# A nanobody against the helical face of rubrerythrin

The surface covered by this nanobody was a helical face of rubrerythrin from Peptococcus, with charged side chains along one side and aromatic and small residues alongside them. All structures and binding outcomes described here were computed, and none was measured.

Target sequence: MLQDFEQVLCRGLVDELKSAEAFIAMAQEISAFDIKIRFISYAQEELSHANFLAGMLGRQVPDFNCRAIHRPPDFSEGIMAFMVTYLAEEEAAVFYYETLLHMVDSEAEKLILKRIRDEEAAHYEDILEIVQSHADELMEADHA

Starting nanobody: EVQLVESGGGLVQAGGSLRLSCVASGIAFFLEAMAWYRQPPGNERDWVATITPRATAYADSVKGRFTVSRDNAKNTLYLQMNSLEPEDTATYYCWDVFERIWGQGTLVTVSS

Residues are numbered sequentially along each chain, without an antibody numbering scheme. One helical stretch of the target presented Asp4, Gln7, Val8, Arg11 and Asp15, and another presented Ala92, Phe95, Tyr96, Glu98, Thr99, His102 and Met103. The nanobody's CDR3 loop bridged the two, its CDR2 lay near the target's N terminus, and its framework residues Tyr37, Arg45, Trp47 and Trp102 rested on the second stretch. Each mutant was made from the running best, initially the starting nanobody, and compared with it.

## 1. Arginine 100 to aspartate

With arginine 100 of CDR3 changed to aspartate, predicted binding fell sharply. The arginine had lain against the target's Arg11, Asp15, Ala92 and Tyr96, forming a salt bridge with Asp15 despite the like charge of Arg11. The mutant could not be placed reliably. A short, acidic side chain probably gave up that packing and also repelled Asp15.

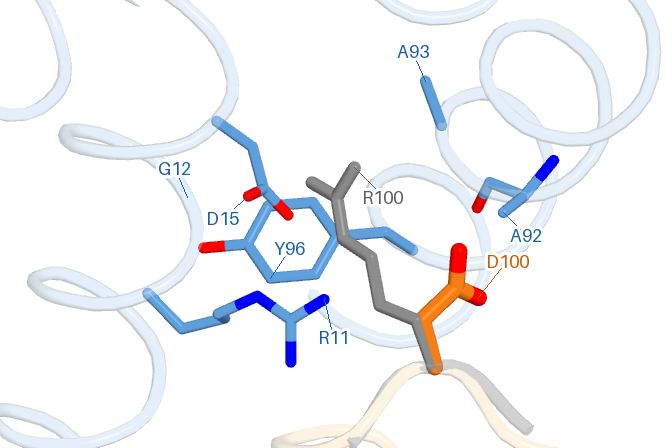
Arginine 100 (gray) to aspartate (orange), with the mutant laid onto the earlier pose near target Arg11, Asp15, Ala92 and Tyr96 (blue). Each close-up shows one of several predicted models, with close polar atoms joined by dashes; a bond that most other predictions lack is treated as absent in the text.

## 2. Alanine 35 to glycine

Changing alanine 35 of CDR1 to glycine reduced predicted engagement of the target. The alanine had only grazed target Thr99, and glycine made no steady contact. Elsewhere, binder Trp47 gained contact with Glu98 and binder Thr50 with Thr99, while the backbone hydrogen bond from binder Glu99 to target Arg11 disappeared. The methyl group may have steadied the nanobody itself, which the contacts could not show.

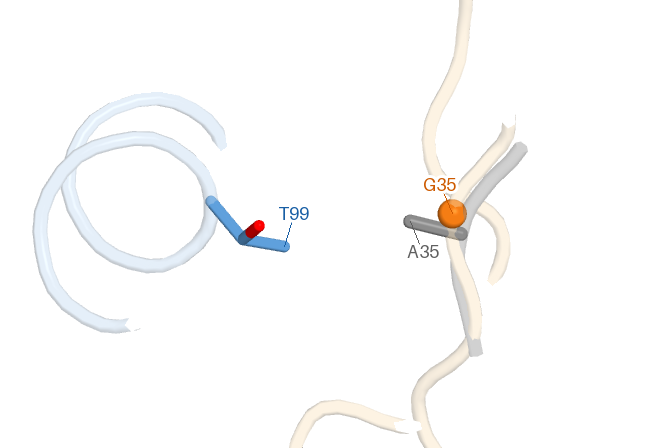
Alanine 35 to glycine, beside target Thr99.

## 3. Arginine 54 to tyrosine

The arginine 54 to tyrosine mutant looked like neither a better nor a worse binder in the prediction. Tyrosine kept this CDR2 position against target Met1 and added a hydrogen bond to its backbone. Binder Tyr37 gained a bond to the backbone of Thr99 and Trp47 reached Glu98, while binder Glu99 lost its bond to Arg11. Chain ends are often mobile, so a better hold on Met1 may have been worth little.

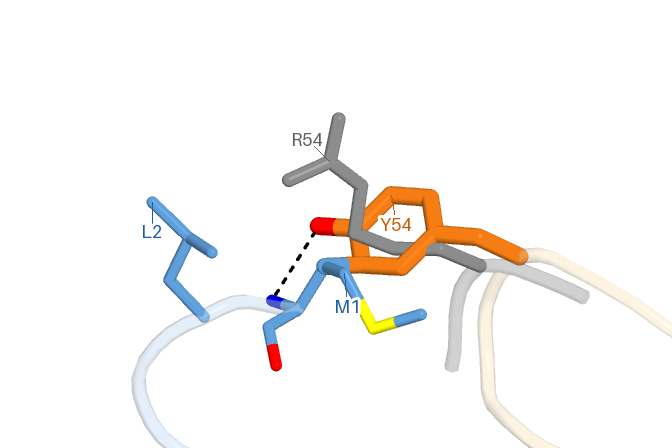
Arginine 54 to tyrosine, with target Met1 and Leu2.

## 4. Phenylalanine 98 to tryptophan

Checked in silico, phenylalanine 98 to tryptophan was a large downgrade. This CDR3 ring had rested on target Gln7 and Arg11, with its backbone hydrogen-bonded to Arg11. No dependable pose emerged for the mutant. The larger indole presumably did not fit the same space without disturbing the loop.

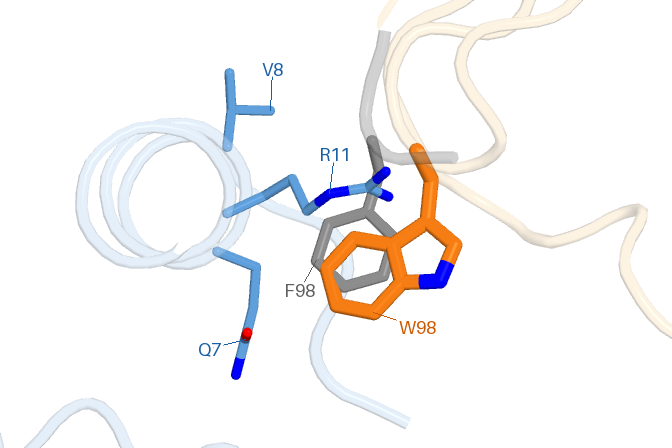
Phenylalanine 98 to tryptophan, with target Gln7, Val8 and Arg11.

## 5. Arginine 100 to histidine

Arginine 100 to histidine produced predicted binding about equivalent to that of the running best. Histidine stayed against target Arg11 and Ala92 and hydrogen-bonded to Arg11, but lost Tyr96 and the salt bridge to Asp15. Binder Trp47 again reached Glu98, and binder Glu99 lost its backbone bond. The salt bridge was therefore dispensable, perhaps because the ring kept some packing and removed the like-charge pairing with Arg11.

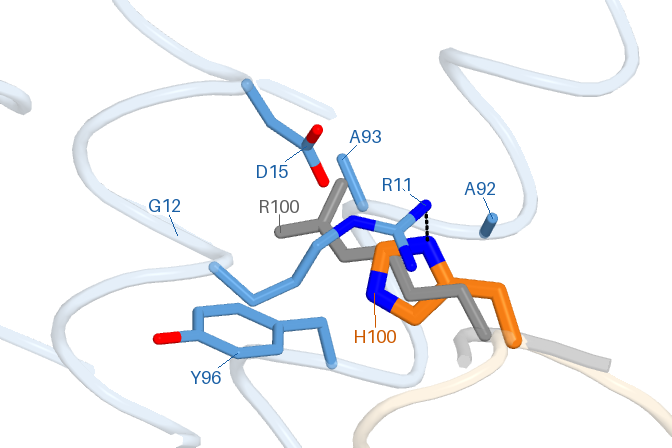
Arginine 100 to histidine, with target Arg11, Asp15, Ala92 and Tyr96.

## 6. Tryptophan 95 to asparagine

With tryptophan 95 changed to asparagine, the interface was predicted to become much weaker. At the base of CDR3, the indole had covered target Ala92 and Phe95 and hydrogen-bonded to Thr99. The mutant had no trustworthy placement. Asparagine can donate a hydrogen bond too, but probably lacked the reach and nonpolar area to stand in for the ring.

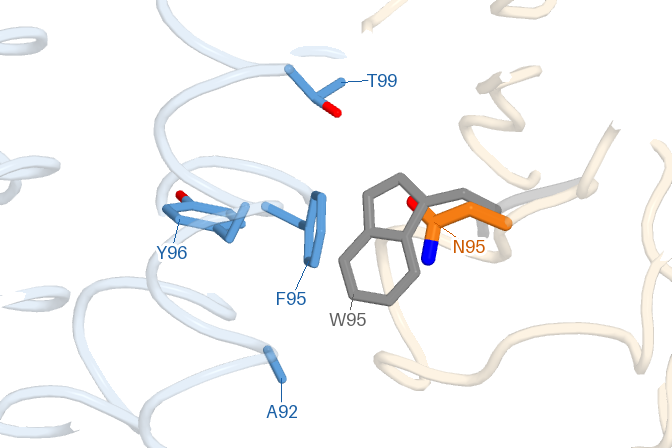
Tryptophan 95 to asparagine, with target Ala92, Phe95, Tyr96 and Thr99.

## 7. Proline 53 to tryptophan

Predicted binding stayed about where it was when proline 53 of CDR2 became tryptophan. The proline had touched target Asp4, whereas tryptophan found no lasting partner. Binder Arg54 also left Met1, and binder Glu32 came close to the like charge of Asp4. That all this cost so little suggested that the tip of CDR2 bore little of the load.

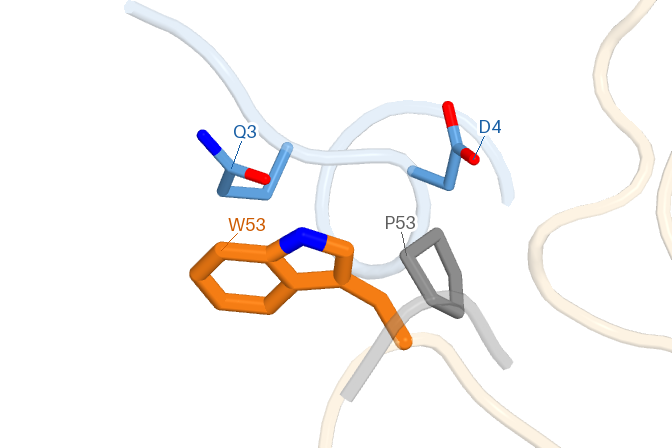
Proline 53 to tryptophan, with target Gln3 and Asp4.

## 8. Arginine 54 to lysine

Changing arginine 54 to lysine left predicted engagement comparable to the running best. Lysine kept the charge but lost the contact with target Met1, and binder Glu99 again lost its bond to Arg11. Since neither adding to the Met1 contact nor removing it had mattered, it appeared to be incidental.

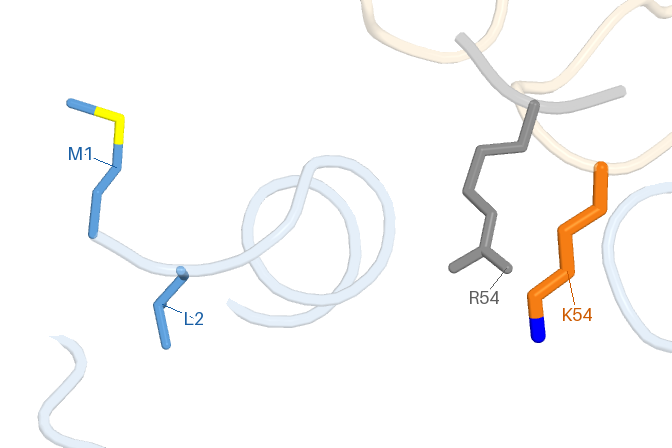
Arginine 54 to lysine, with target Met1 and Leu2.

## 9. Tryptophan 95 to valine

The tryptophan 95 to valine mutant looked like a far worse binder in the calculation, and its position on the target was uncertain. Valine was nonpolar, but could neither span target Ala92 and Phe95 nor hydrogen-bond to Thr99 through its side chain. Together with the asparagine result, this pointed to a need for the large, flat indole.

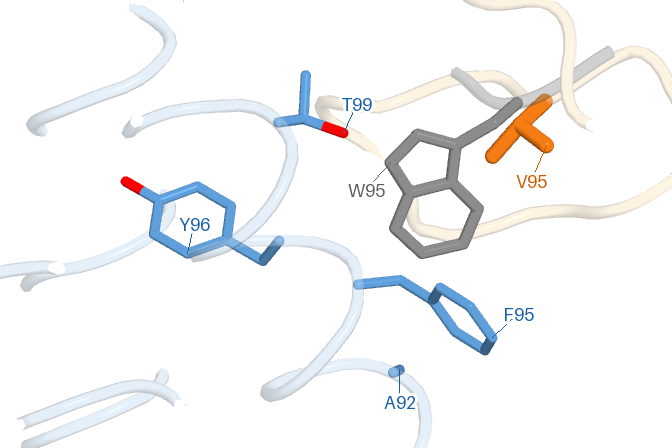
Tryptophan 95 to valine, with target Ala92, Phe95, Tyr96 and Thr99.

## 10. Threonine 52 to valine

In silico, threonine 52 to valine in CDR2 was a downgrade. Threonine had brushed target Asp4 and Met103, and valine brushed only Met103. Binder Glu32 drew near Asp4, Tyr37 gained a bond to the backbone of Thr99, and binder Glu99 lost its bond to Arg11. Because the two side chains are similar in shape, the loss of a polar group beside Asp4 was a plausible cause.

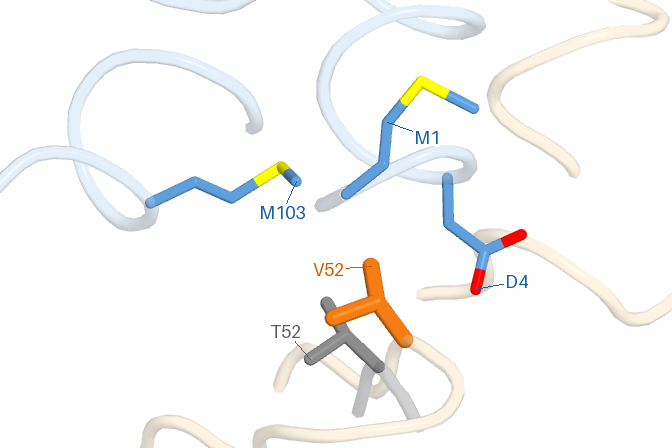
Threonine 52 to valine, with target Met1, Asp4 and Met103.

## 11. Arginine 100 to threonine

Arginine 100 to threonine produced much looser predicted binding, and the complex could not be modelled with any certainty. Threonine brought no negative charge toward target Asp15, so repulsion was not needed for a large loss here. More likely, the short, branched side chain could not cover Arg11 and Ala92 as arginine and histidine had.

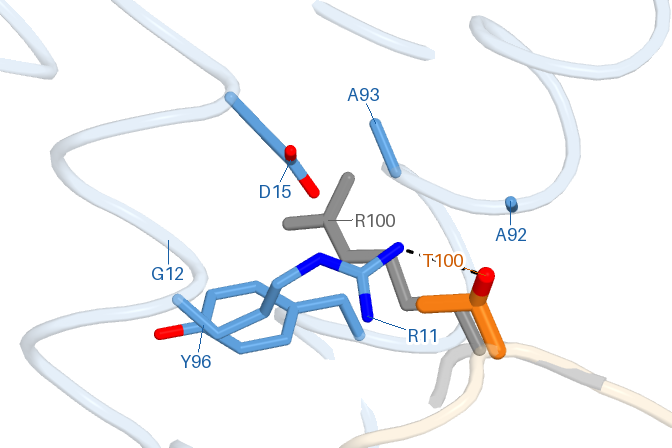
Arginine 100 to threonine, with target Arg11, Asp15, Ala92 and Tyr96.

## 12. Glutamate 99 to tryptophan

With glutamate 99 of CDR3 changed to tryptophan, the modelled interface became neither stronger nor weaker. Glutamate had met target Arg11 through a backbone hydrogen bond. Tryptophan lay against Arg11, Val14, Arg67 and Ile69, but the nanobody adopted a different pose. The new packing was thus part of another arrangement and could not be read as an addition to the old one.

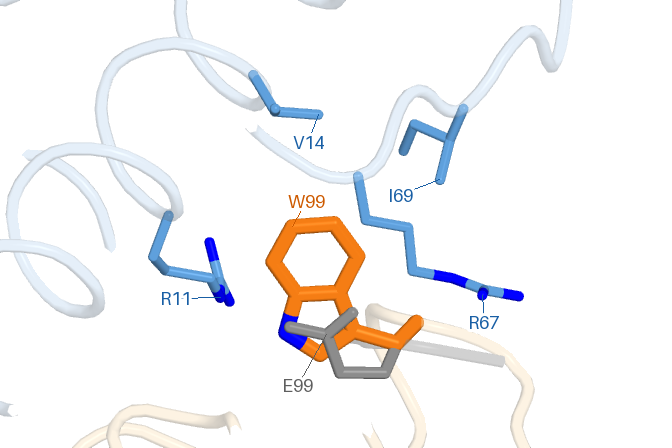
Glutamate 99 to tryptophan, with the old binder laid onto the new pose near target Arg11, Val14, Arg67 and Ile69.

## 13. Arginine 100 to proline

Predicted binding went down when arginine 100 became proline. No reliable pose was found, so the new contacts were unknown. Proline could hardly have reproduced arginine's reach across target Arg11, Asp15, Ala92 and Tyr96, and its ring may also have constrained CDR3.

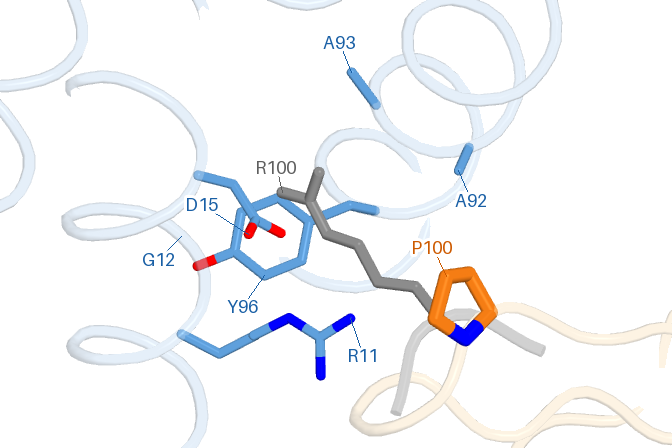
Arginine 100 to proline, with target Arg11, Asp15, Ala92 and Tyr96.

## 14. Arginine 100 to serine

Changing arginine 100 to serine reduced predicted engagement. Serine hydrogen-bonded to target Arg11 but kept neither the packing nor the salt bridge, and binder Glu99 lost its backbone bond. Histidine had also bonded to Arg11 and had held level, which suggested that its additional packing made the difference.

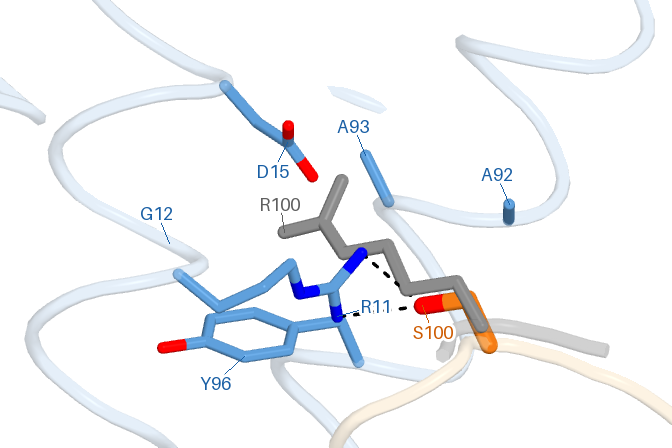
Arginine 100 to serine, with target Arg11, Asp15, Ala92 and Tyr96.

## 15. Arginine 100 to valine

The arginine 100 to valine mutant looked like a much worse binder in the prediction, and it could not be positioned convincingly. Valine offered neither the length to lie across target Arg11 and Ala92 nor a polar group for this charged neighborhood. Like threonine, it branches close to the backbone, which may explain why both fared worse than serine.

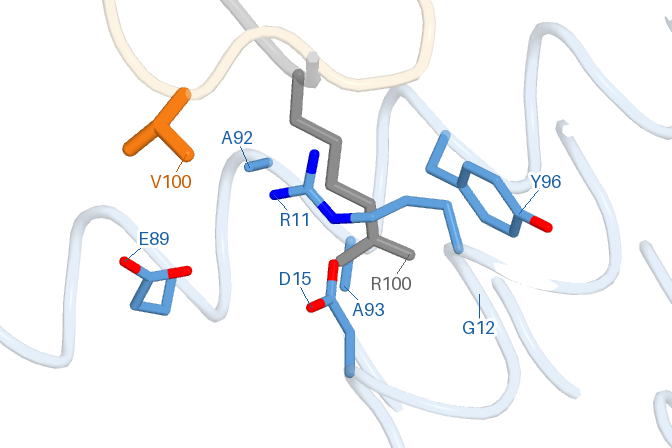
Arginine 100 to valine, with the mutant laid onto the earlier pose near target Arg11, Asp15, Glu89, Ala92 and Tyr96.

## 16. Glutamate 32 to leucine

Checked computationally, glutamate 32 to leucine in CDR1 was an upgrade. Glutamate had made only glancing contact with target Asp4, whereas leucine settled against both Asp4 and Gln7. The gain probably came from removing an acid beside an acid while adding nonpolar packing. Binder Glu99 lost its backbone bond to Arg11, a loss that had now accompanied better, worse and unchanged outcomes and so explained little. This mutant became the running best.

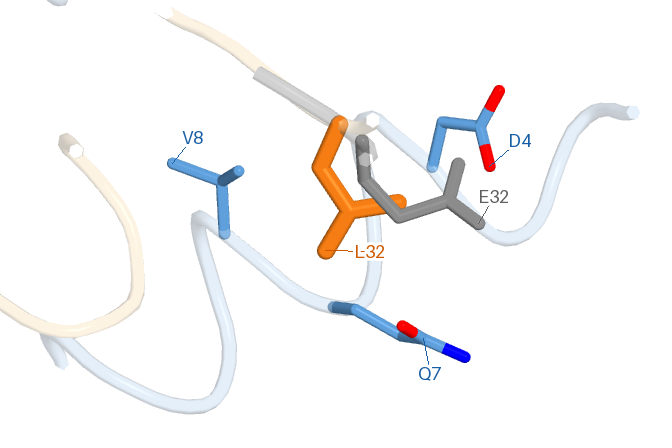
Glutamate 32 to leucine, with target Asp4, Gln7 and Val8.

## 17. Threonine 50 to asparagine

Threonine 50 to asparagine, made in CDR2 of the Leu32 design, produced tighter predicted binding. Threonine had only skimmed target Thr99, His102 and Met103. Asparagine formed a hydrogen bond to the backbone of Thr99, its longer side chain apparently turning a loose approach into a defined interaction. The mutation was carried forward with Leu32.

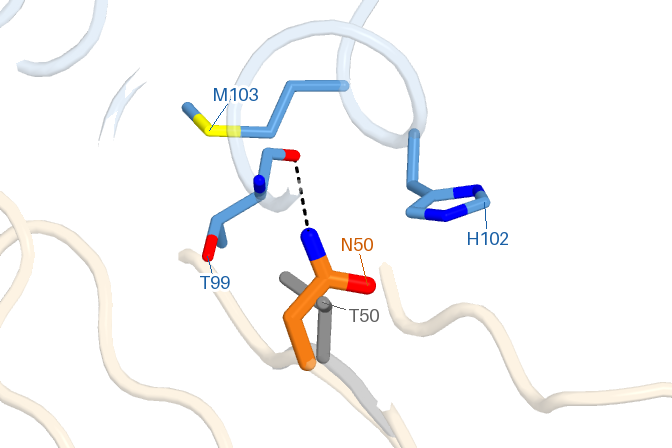
Threonine 50 to asparagine, with target Thr99, His102 and Met103.

## 18. Threonine 52 to arginine

With threonine 52 changed to arginine in the Leu32 and Asn50 design, the interface was predicted to become stronger. In this background, threonine had rested on target Met103. Arginine kept that contact and extended to Asp4, lying against it and forming a salt bridge, although binder Ala33 lost touch with Met103. Its long stem seemed suited to the methionine and its charged tip to the aspartate, which valine could not have paired with. This mutation was also kept.

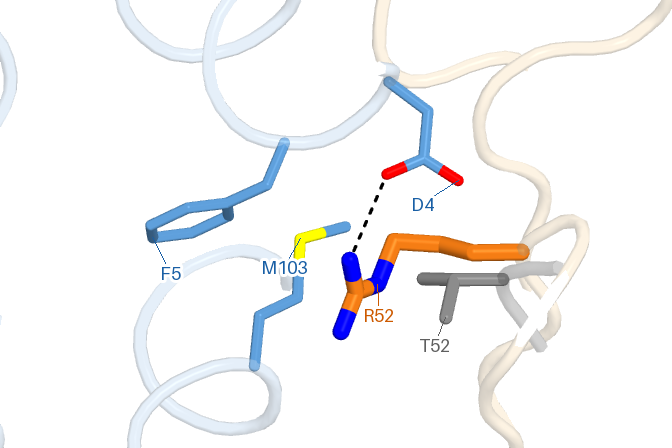
Threonine 52 to arginine, with target Asp4, Phe5 and Met103.

## What this target wants from a binder

The best design overall combined glutamate 32 to leucine, threonine 50 to asparagine and threonine 52 to arginine. It was predicted to bind far better than the starting nanobody, and its interface was modelled with confidence.

Final nanobody: EVQLVESGGGLVQAGGSLRLSCVASGIAFFLLAMAWYRQPPGNERDWVANIRPRATAYADSVKGRFTVSRDNAKNTLYLQMNSLEPEDTATYYCWDVFERIWGQGTLVTVSS

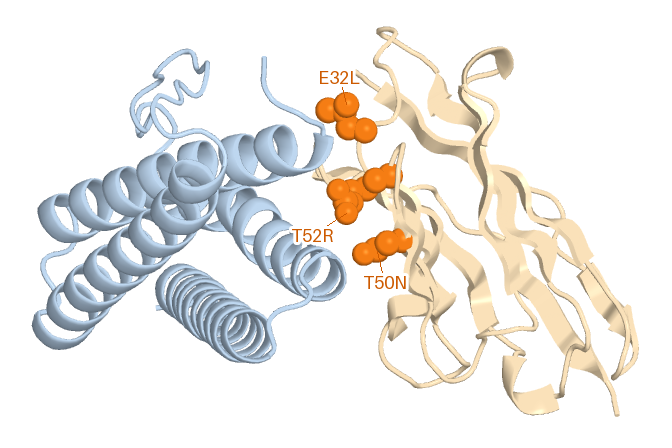
The whole final complex, with the target in pale blue, the binder in pale orange and the side chains that differ from the start as orange spheres.

The predictions favored preserving the CDR3 core: tryptophan at 95 over target Ala92, Phe95 and Thr99, and phenylalanine at 98 against Gln7 and Arg11. Position 100 did best with arginine or histidine, both polar and large enough to cover Arg11 and Ala92. Binder Val97 and the framework residues Tyr37, Arg45, Trp47 and Trp102 also lined the interface, but were never varied.

The predicted gains came where the starting side chains scarcely reached the target. Around target Asp4, the models favored a nonpolar leucine at 32 and a long, positive arginine at 52. At 50 they favored an asparagine able to bond to the backbone of Thr99.

The predictions argued against shrinking position 95, enlarging 98, placing short side chains or proline at 100, and leaving an acid at 32 beside Asp4. Glycine at 35 and valine at 52 were also disfavored. The mutations tried at 53 and 54 made little difference, and tryptophan at 99 changed the pose without a predicted benefit.